# Side-chain swaps in a nanobody against Helicobacter cytochrome c

The target is cytochrome c from Helicobacter: MKYLWILGFVLGSMYLGAREITKKMQDMEYSINVMQKGFFYNDRAQIITGLKQFKQTYGEFKKYNIYDYLNSSQNMEENIVLNTLKRDEENIQALQDALQNNQILKAAEIHAGILHSCTVCHAITRGW

The starting nanobody, numbered sequentially rather than by an antibody scheme: EVQLVESGGGLVQAGGSLRLSCVASGITISDDVMAWYRQPPGNERDWVATIVDDDVYYADSVKGRFTVSRDNAKNTLYLQMNSLEPEDTATYYCWDNDNKIWGQGTLVTVSS

Modelled complex:
């Protein structure tokens, strides 16, 4: 009985934590897709909406400890992940600035760079 | 019923000013991405401005002359239009991007 409760608590915490991270990733992917659709249809309000959503969902994602994504064999790659996260914050600000200045081609290029950054982190944490 | 209602349009001389209002009912717009569009007679609907929280994005043709604000207590979006030119003549529409709702529009005519 005691060990079944301890095991159930651990398993429940693991499932809940994995679902939380997956949800955050899905929310970010959704917001990136909202922005991309805006670029395809020349829809400024849609791009700006997707950027707002991405800022919010990325902010929630950032609250997780980096070691929630890395196992012990990946600790040597910590600097790459942290630098990628810092570059993404810079890219979010640069995207907002480009949109404020009506530099749509620059904004589209920065949007593509965010996709690249997601792929870098996924290649490290999940493999391909 | 959910709707956006624009008002404040009319006839104004070039160089003049107008303030448009967009009152929302049935929804709360305080956290929504809101926008102003305009449709000149016989032309496509053109983007004017978008507001996200306190940040506003303007089309080049209106930057420096138009100002968007909102009053969350009144559930209202505003467009202050200054230094109006005949090219600003259009029906102005309020757009809620989160709910995908257009207003009915208000006509602005700028005479030379």

All structures and effects on binding described here are computed predictions, not measurements.

1. The candidate is N97F, and predicted binding is weaker. In the starting design, Asn97 in the binder's CDR3 lies against the target's Ala45 and hydrogen bonds to its Thr49. Phenylalanine is much bulkier and has no polar group to offer that hydroxyl, which may be the difficulty. The variant cannot be placed on the target with confidence, so where the ring would go is uncertain. The starting design remains the running best.

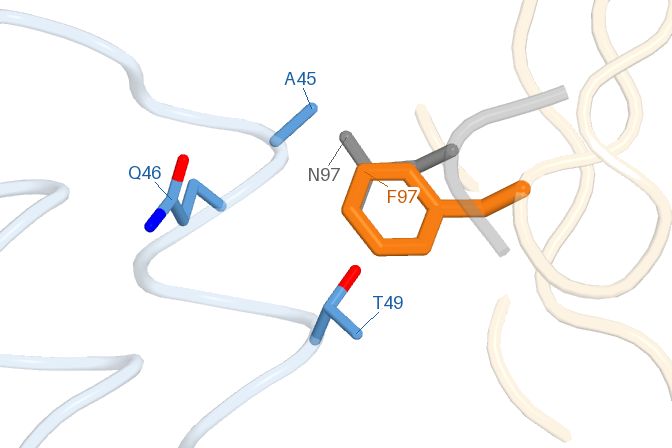
N97F with target residues Ala45, Gln46 and Thr49, showing the old side chain in gray, the new one in orange and the target's residues in blue. Each close-up shows one of several predicted models, with close polar atoms joined by dashes; the description keeps to bonds found in a majority of the models.

2. The swap V56T, in CDR2, is predicted to strengthen binding. The binder's Val56 only grazes the target's Gln100, whereas Thr56 makes a hydrogen bond to it through the backbone. Over in CDR3, Asn97 also picks up a hydrogen bond to the target's Gln46. Threonine keeps valine's branched shape and replaces a methyl with a hydroxyl. Since the new bond at position 56 uses the main chain, the benefit is probably indirect, perhaps a small adjustment in how the loop sits. This candidate becomes the running best.

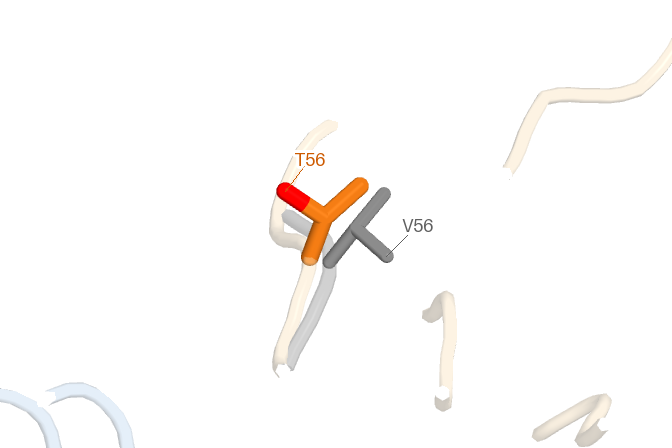
V56T in close-up, with no target residue near enough to be drawn.

3. With D31W, predicted binding is much weaker. Asp31, in the binder's CDR1, makes a backbone hydrogen bond to the target's Lys52, and the tryptophan variant has no reliable placement. A backbone bond could in principle survive a change of side chain, so that contact alone does not explain the result. Possibly the large indole disturbs the loop, or the acid is missed near a positively charged lysine. Asp31 stays.

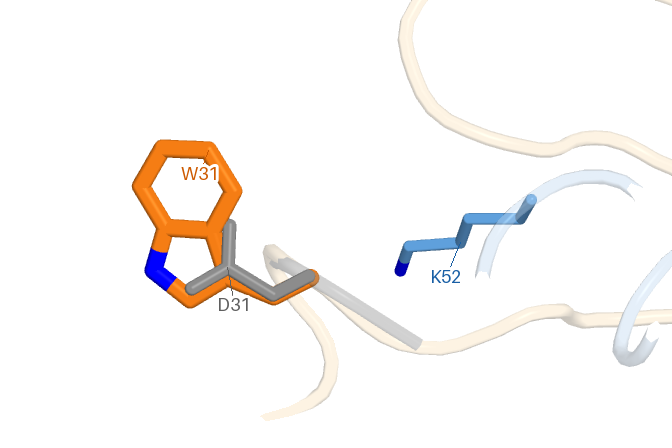
D31W beside the target's Lys52.

4. The swap Y57E is predicted to be strongly deleterious. Tyr57 in the binder's CDR2 rests against the target's Ile48, Gln96, Leu99 and Gln100, spanning helical segments that are far apart in sequence. Isoleucine, leucine and the methylene groups of the glutamines make a natural seat for an aromatic ring. Glutamate would cover less of that surface and bring a charge next to hydrocarbon, and no convincing complex emerges. The running best keeps its tyrosine.

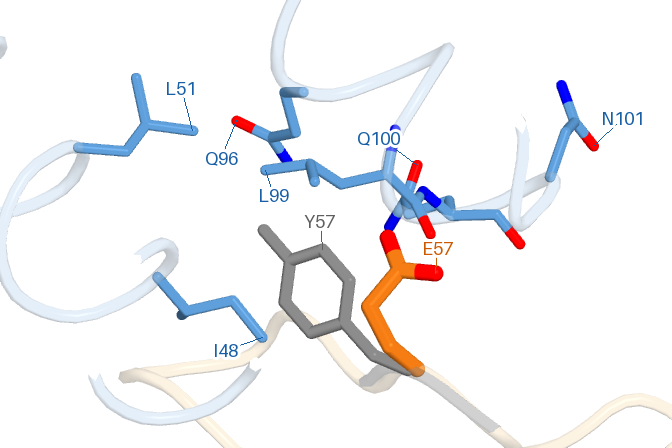
Y57E laid onto the earlier design's pose, with target residues Ile48, Leu51, Gln96, Leu99, Gln100 and Asn101.

5. For Y57Q, predicted binding is again far weaker, and the binder's position on the target is unresolved. Glutamine is about the size of glutamate but neutral, so charge cannot be the whole explanation for the previous result. Both side chains are flexible and polar, and neither is likely to replace the flat face that tyrosine presents to the target's Ile48 and Leu99. The swap is dropped.

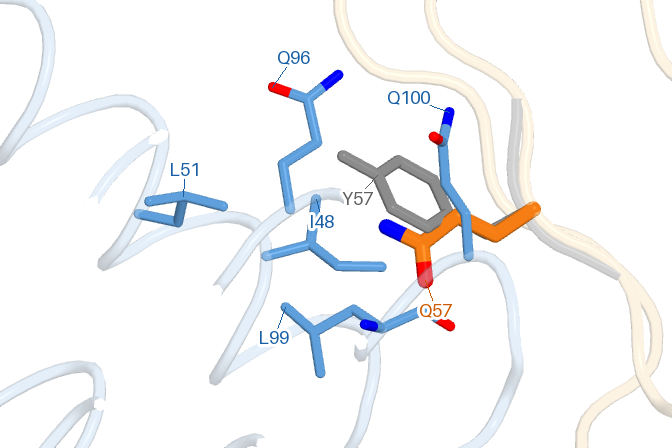
Y57Q superimposed on the earlier pose, among the target's Ile48, Leu51, Gln96, Leu99 and Gln100.

6. The candidate Y57W is predicted to weaken binding sharply. Tryptophan restores an aromatic surface, yet the contacts of the binder's Tyr57 give way to a complex too uncertain to interpret. The fused rings are wider than a phenol and carry their polar group in a different place. I infer that this part of the target is sensitive to shape, and that aromatic character alone is not enough. Tyr57 is retained.

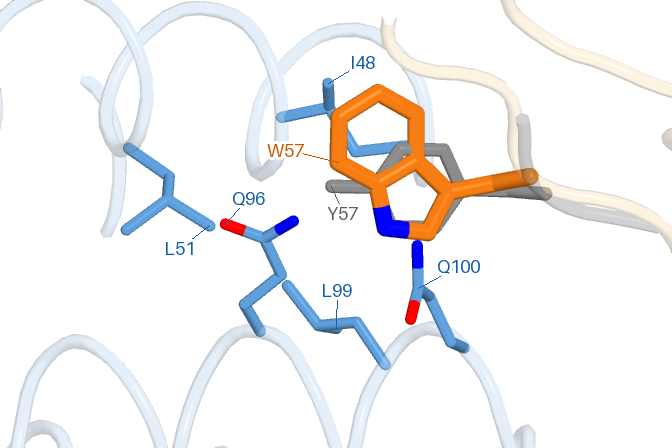
Y57W with the target's Ile48, Leu51, Gln96, Leu99 and Gln100.

7. With D53R, in CDR2, predicted binding is much weaker. The binder's Asp53 forms a salt bridge with the target's Lys52 in the starting design, although in the running best it makes only glancing contact. Arginine would put a long, positively charged side chain near that lysine, and the variant finds no dependable docking position. Repulsion is a plausible cause, since charges act over distance even where direct contact is marginal. The aspartate stays.

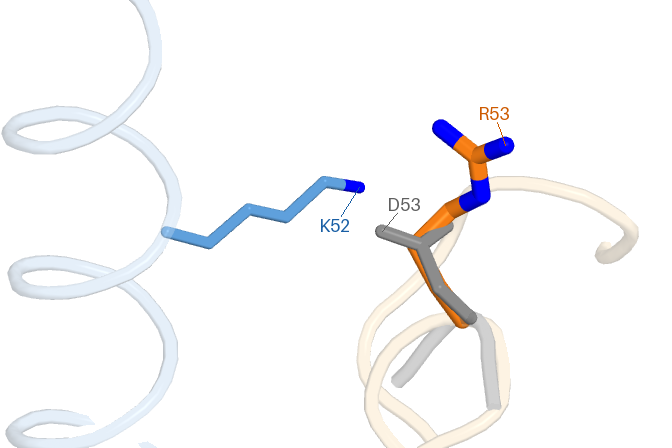
D53R laid onto the earlier pose, next to the target's Lys52.

8. The swap N97F, now on the background carrying Thr56, is predicted to be deleterious. This time the modelled contacts can be read. The binder's Asn97 hydrogen bonds to the target's Gln46 and Thr49, while Phe97 lies against Ala45, Gln46 and Thr49 without bonding to them. Elsewhere the binder's Lys100 loses its hydrogen bond to the target's Gln46, and its Val52 comes away from Ile48. The ring can evidently reach the surface, but the added nonpolar contact seems not to repay the lost polar interactions. The running best is unchanged.

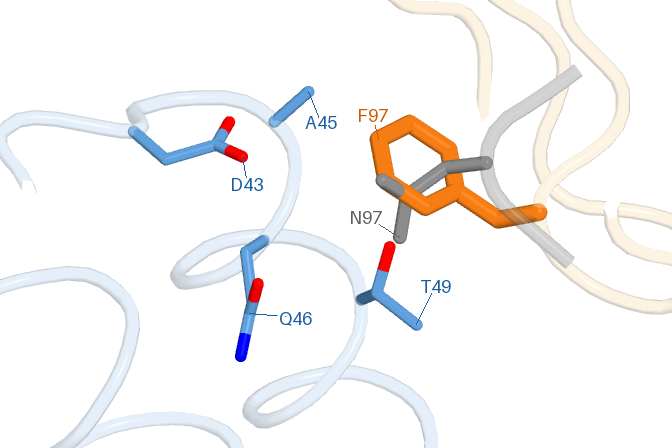
N97F with target residues Asp43, Ala45, Gln46 and Thr49.

9. For Y57T, predicted binding is far weaker, with no trustworthy arrangement of the two chains. Threonine keeps a hydroxyl but holds it close to the backbone, and it is probably too short to span the target surface from Ile48 to Gln100 as tyrosine does. The residue that helps at binder position 56 thus serves poorly next door, where the side chain itself forms the contact. It is not carried forward.

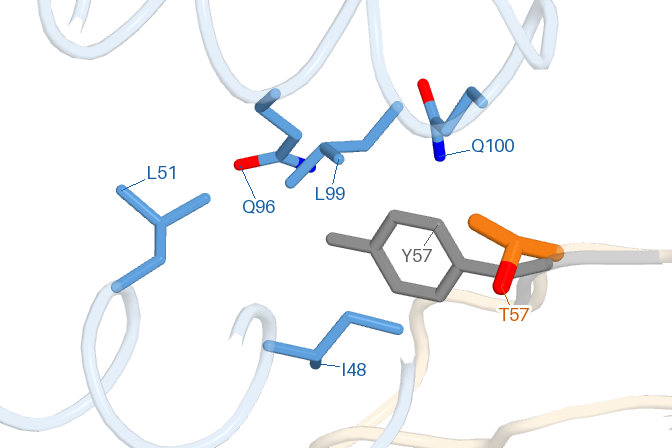
Y57T placed on the earlier pose, with the target's Ile48, Leu51, Gln96, Leu99 and Gln100.

10. The candidate T50W+D55H is predicted to be strongly deleterious. Both swaps fall in CDR2, where Thr50 sits against the target's Ile48, and Asp55 forms a salt bridge with the target's Lys55 and a hydrogen bond to its Gln96. The variant cannot be docked reliably. Tryptophan may crowd a place that suits a small residue, and histidine removes the negative charge that pairs with the lysine. Either could be responsible, and this candidate does not separate them. Neither is kept.

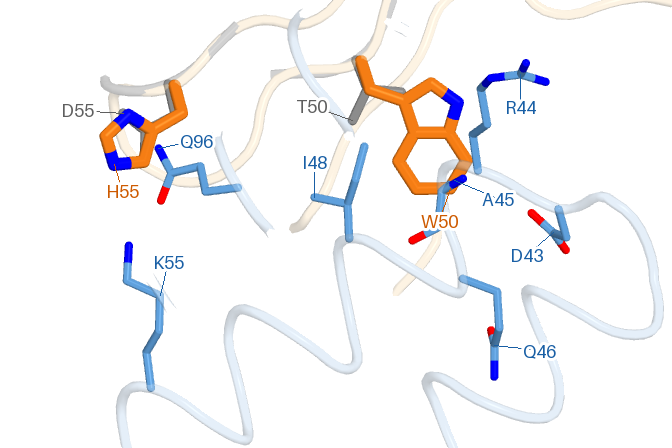
T50W+D55H laid onto the earlier pose, with target residues including Arg44, Ala45, Ile48, Lys55 and Gln96.

11. With Y57L, predicted binding is much weaker. Leucine might seem a reasonable partner for the target's Ile48 and Leu99, but the variant yields no well-defined complex. It is shorter than tyrosine, branched instead of flat, and has no hydroxyl. Hydrophobicity alone apparently cannot reproduce the fit of the binder's Tyr57, which stays in the running best.

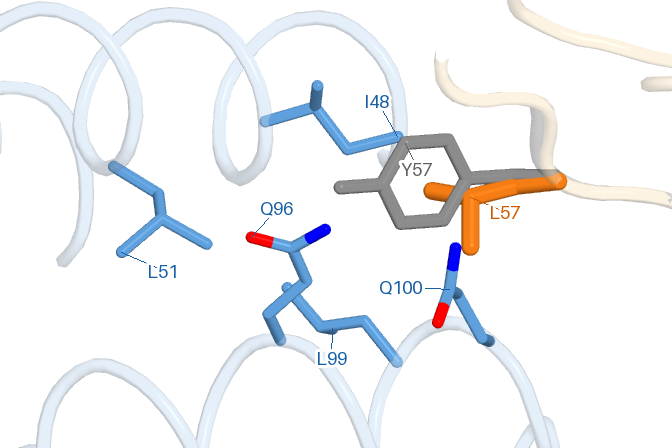
Y57L superimposed on the earlier pose, among target residues Ile48, Leu51, Gln96, Leu99 and Gln100.

12. The pair T56A+Y58A is predicted to weaken binding greatly. These CDR2 residues flank Tyr57 and make backbone hydrogen bonds, Thr56 to the target's Gln100 and Tyr58 to its Asn102. Alanine has the same backbone groups, yet the variant's placement becomes uncertain. The original side chains may hold this stretch of the binder in shape, as branched and aromatic residues often do in a beta strand. The loss cannot be assigned to either swap alone, and both are discarded.

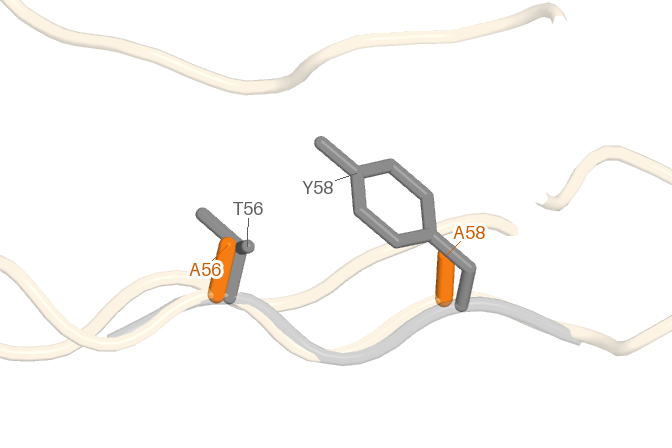
T56A+Y58A in close-up, with no target residue close enough to be drawn.

13. The swap Y57S is predicted to be severely deleterious, and no credible bound arrangement is found. Serine removes the whole ring and would leave the target's Ile48 and Leu99 largely without their partner. As with threonine, a hydroxyl on a short side chain appears to be no substitute for tyrosine's reach and surface. The running best stands.

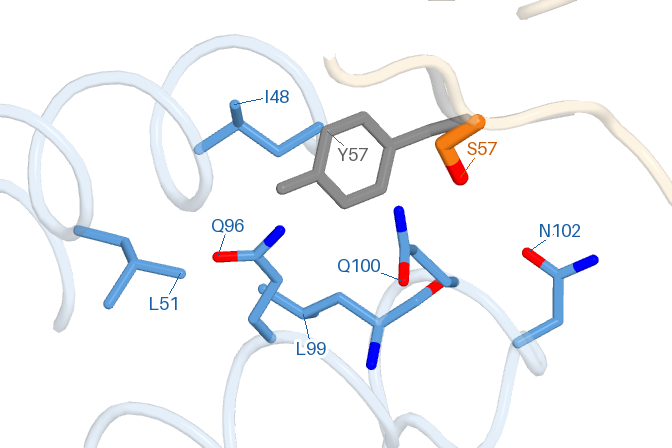
Y57S laid onto the earlier pose, with the target's Ile48, Leu51, Gln96, Leu99, Gln100 and Asn102.

14. For T50N, predicted binding is weaker. The binder's Thr50 touches the target's Ile48. Asn50 keeps that contact and reaches Ala45 as well, while Val33 in the binder's CDR1 also comes against Ile48. The added contacts therefore do not explain the outcome. One possibility is that a polar amide is costly to bury beside these nonpolar side chains, where threonine can offer a methyl group. Thr50 stays.

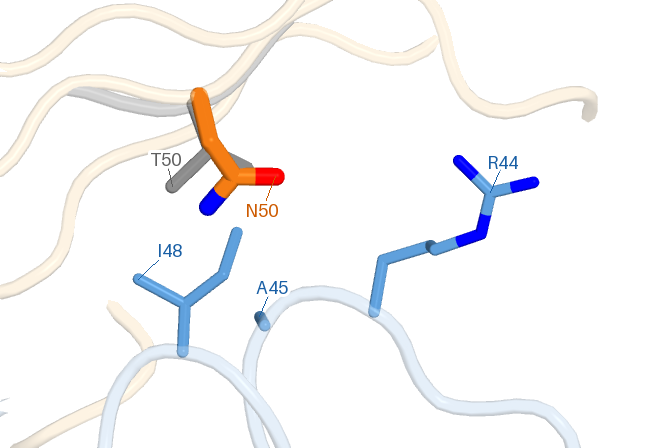
T50N with target residues Arg44, Ala45 and Ile48.

15. The candidate N97D is predicted to be beneficial. The binder's Asp97 keeps asparagine's contact with the target's Ala45 and its hydrogen bond to Thr49, but loses the bond to Gln46 and sits near the like-charged Asp43. Locally that looks unpromising. However, the binder's Asp98 gains a salt bridge with the target's Lys52, and Val33 takes up contact with Ile48 as the binder's Val52 loses it. The gain may come from this reseating, or from the carboxylate being a good acceptor for the Thr49 hydroxyl. Unlike phenylalanine, aspartate preserves the size and polarity of the original residue. This becomes the running best.

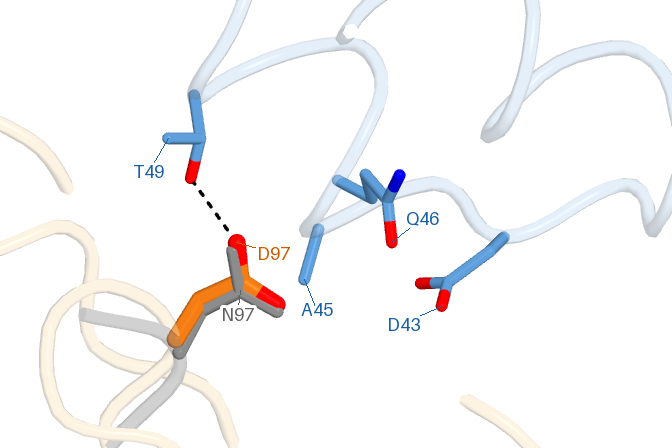
N97D with the target's Asp43, Ala45, Gln46 and Thr49.

16. With D31N+K100I, predicted binding is weaker. Asn31 in CDR1 preserves the backbone hydrogen bond to the target's Lys52. In CDR3, the binder's Lys100 only brushes the target's Gln46, and Ile100 makes no lasting contact. The binder's Asp97 shifts away from Asp43 and Ala45 to lie against Thr49, and Val33 loses touch with Ile48. Removing an acid near the target's Lys52 could matter, as could the rearrangement around CDR3, but the swaps are not tested separately. Both are left behind.

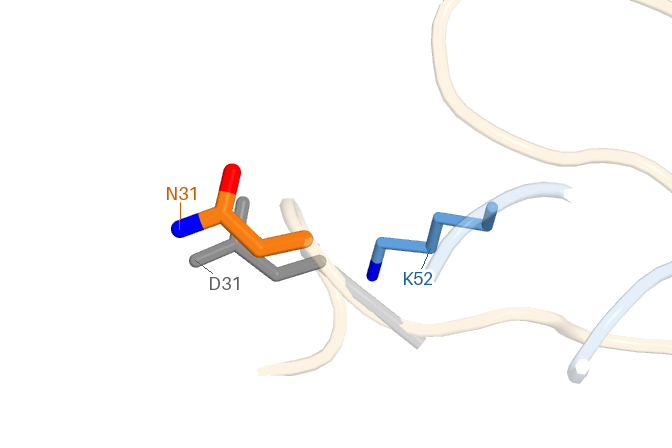
The D31N swap beside the target's Lys52.

17. The pair I29V+V52A is predicted to strengthen binding. Position 29 in CDR1 has no persistent target contact as either residue. In CDR2, the binder's Val52 rests against the target's Lys52, whereas Ala52 only skims that lysine and Ile48. The binder's Asp53 now lies against the target's Lys52 and forms a salt bridge with it, and Asp55 regains its salt bridge with the target's Lys55. In exchange, Asp98 loses its bridge and Val33 leaves Ile48. Trimming the valine may let the acidic CDR2 loop settle closer to the lysines, though an indirect contribution from Val29 cannot be excluded. Both swaps enter the running best.

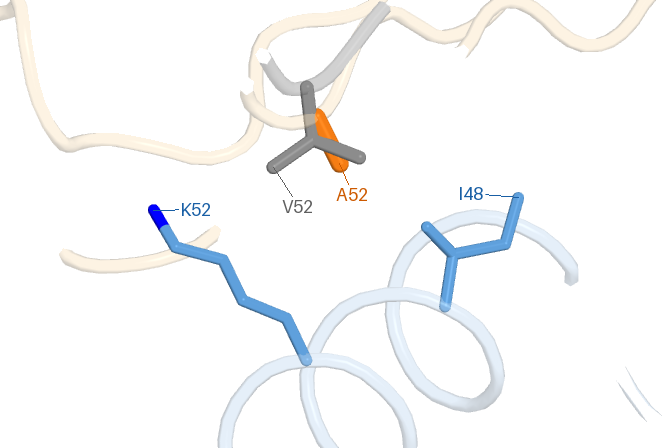
The V52A swap with target residues Ile48 and Lys52.

18. For Y57H, predicted binding is much weaker. The binder's His57 still meets the target's Ile48, Leu99 and Gln100, but no longer reaches Gln96. A new hydrogen bond from the binder's framework residue Tyr37 to the target's Asp43 does not compensate. Imidazole is smaller and more polar than tyrosine's ring and probably covers the patch less well, although the modest change in contacts does not fully account for so large a penalty. Tyr57 remains.

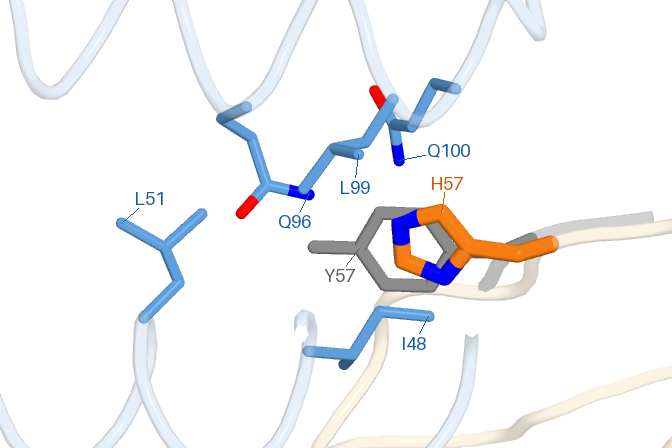
Y57H among the target's Ile48, Leu51, Gln96, Leu99 and Gln100.

The best design overall is candidate 17, which carries I29V+V52A+V56T+N97D. Its predicted binding is much stronger than that of the starting design, and its interface is modelled with moderate confidence.

Its sequence is: EVQLVESGGGLVQAGGSLRLSCVASGITVSDDVMAWYRQPPGNERDWVATIADDDTYYADSVKGRFTVSRDNAKNTLYLQMNSLEPEDTATYYCWDDDNKIWGQGTLVTVSS

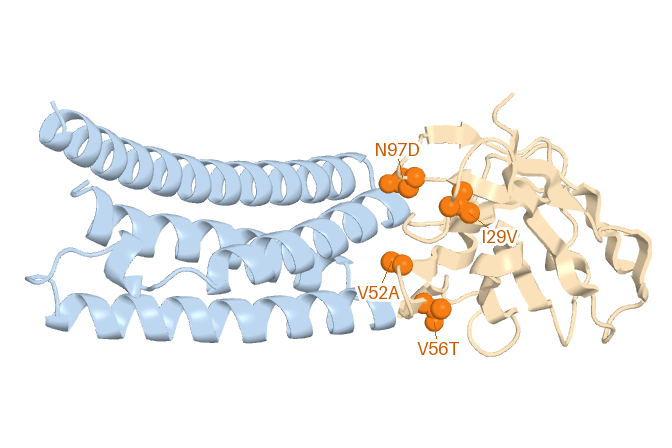
The whole final complex, with the target in pale blue, the binder in pale orange and the side chains that differ from the start as orange spheres.

What the predictions favor against this target is, above all, tyrosine at binder position 57, lying across the target's Ile48, Gln96, Leu99 and Gln100. Every replacement tried, whether smaller, larger, charged or hydrophobic, carries a heavy predicted cost. Around it they favor Thr56 and Tyr58, with backbone bonds to the target's Gln100 and Asn102, and the compact Thr50 against Ile48. The framework contributes too, with Trp47 against the target's Arg44, Asp60 bonded to Asn102 and Lys63 to the backbone of Gln100. These residues, like Val33 against the target's Thr49, are never varied, so their preferences are unknown.

Facing the target's Lys52 and Lys55, the predictions favor keeping the binder's Asp31, Asp53 and Asp55, along with a small Ala52, which is tested only together with Val29. At binder position 97 they favor a short polar side chain that can hydrogen bond to the target's Thr49, with aspartate preferred despite the nearby Asp43. The things to avoid are a positive charge at position 53, bulky rings at 31 or 97, an amide at 50, and stripping both neighbors of Tyr57 down to alanine.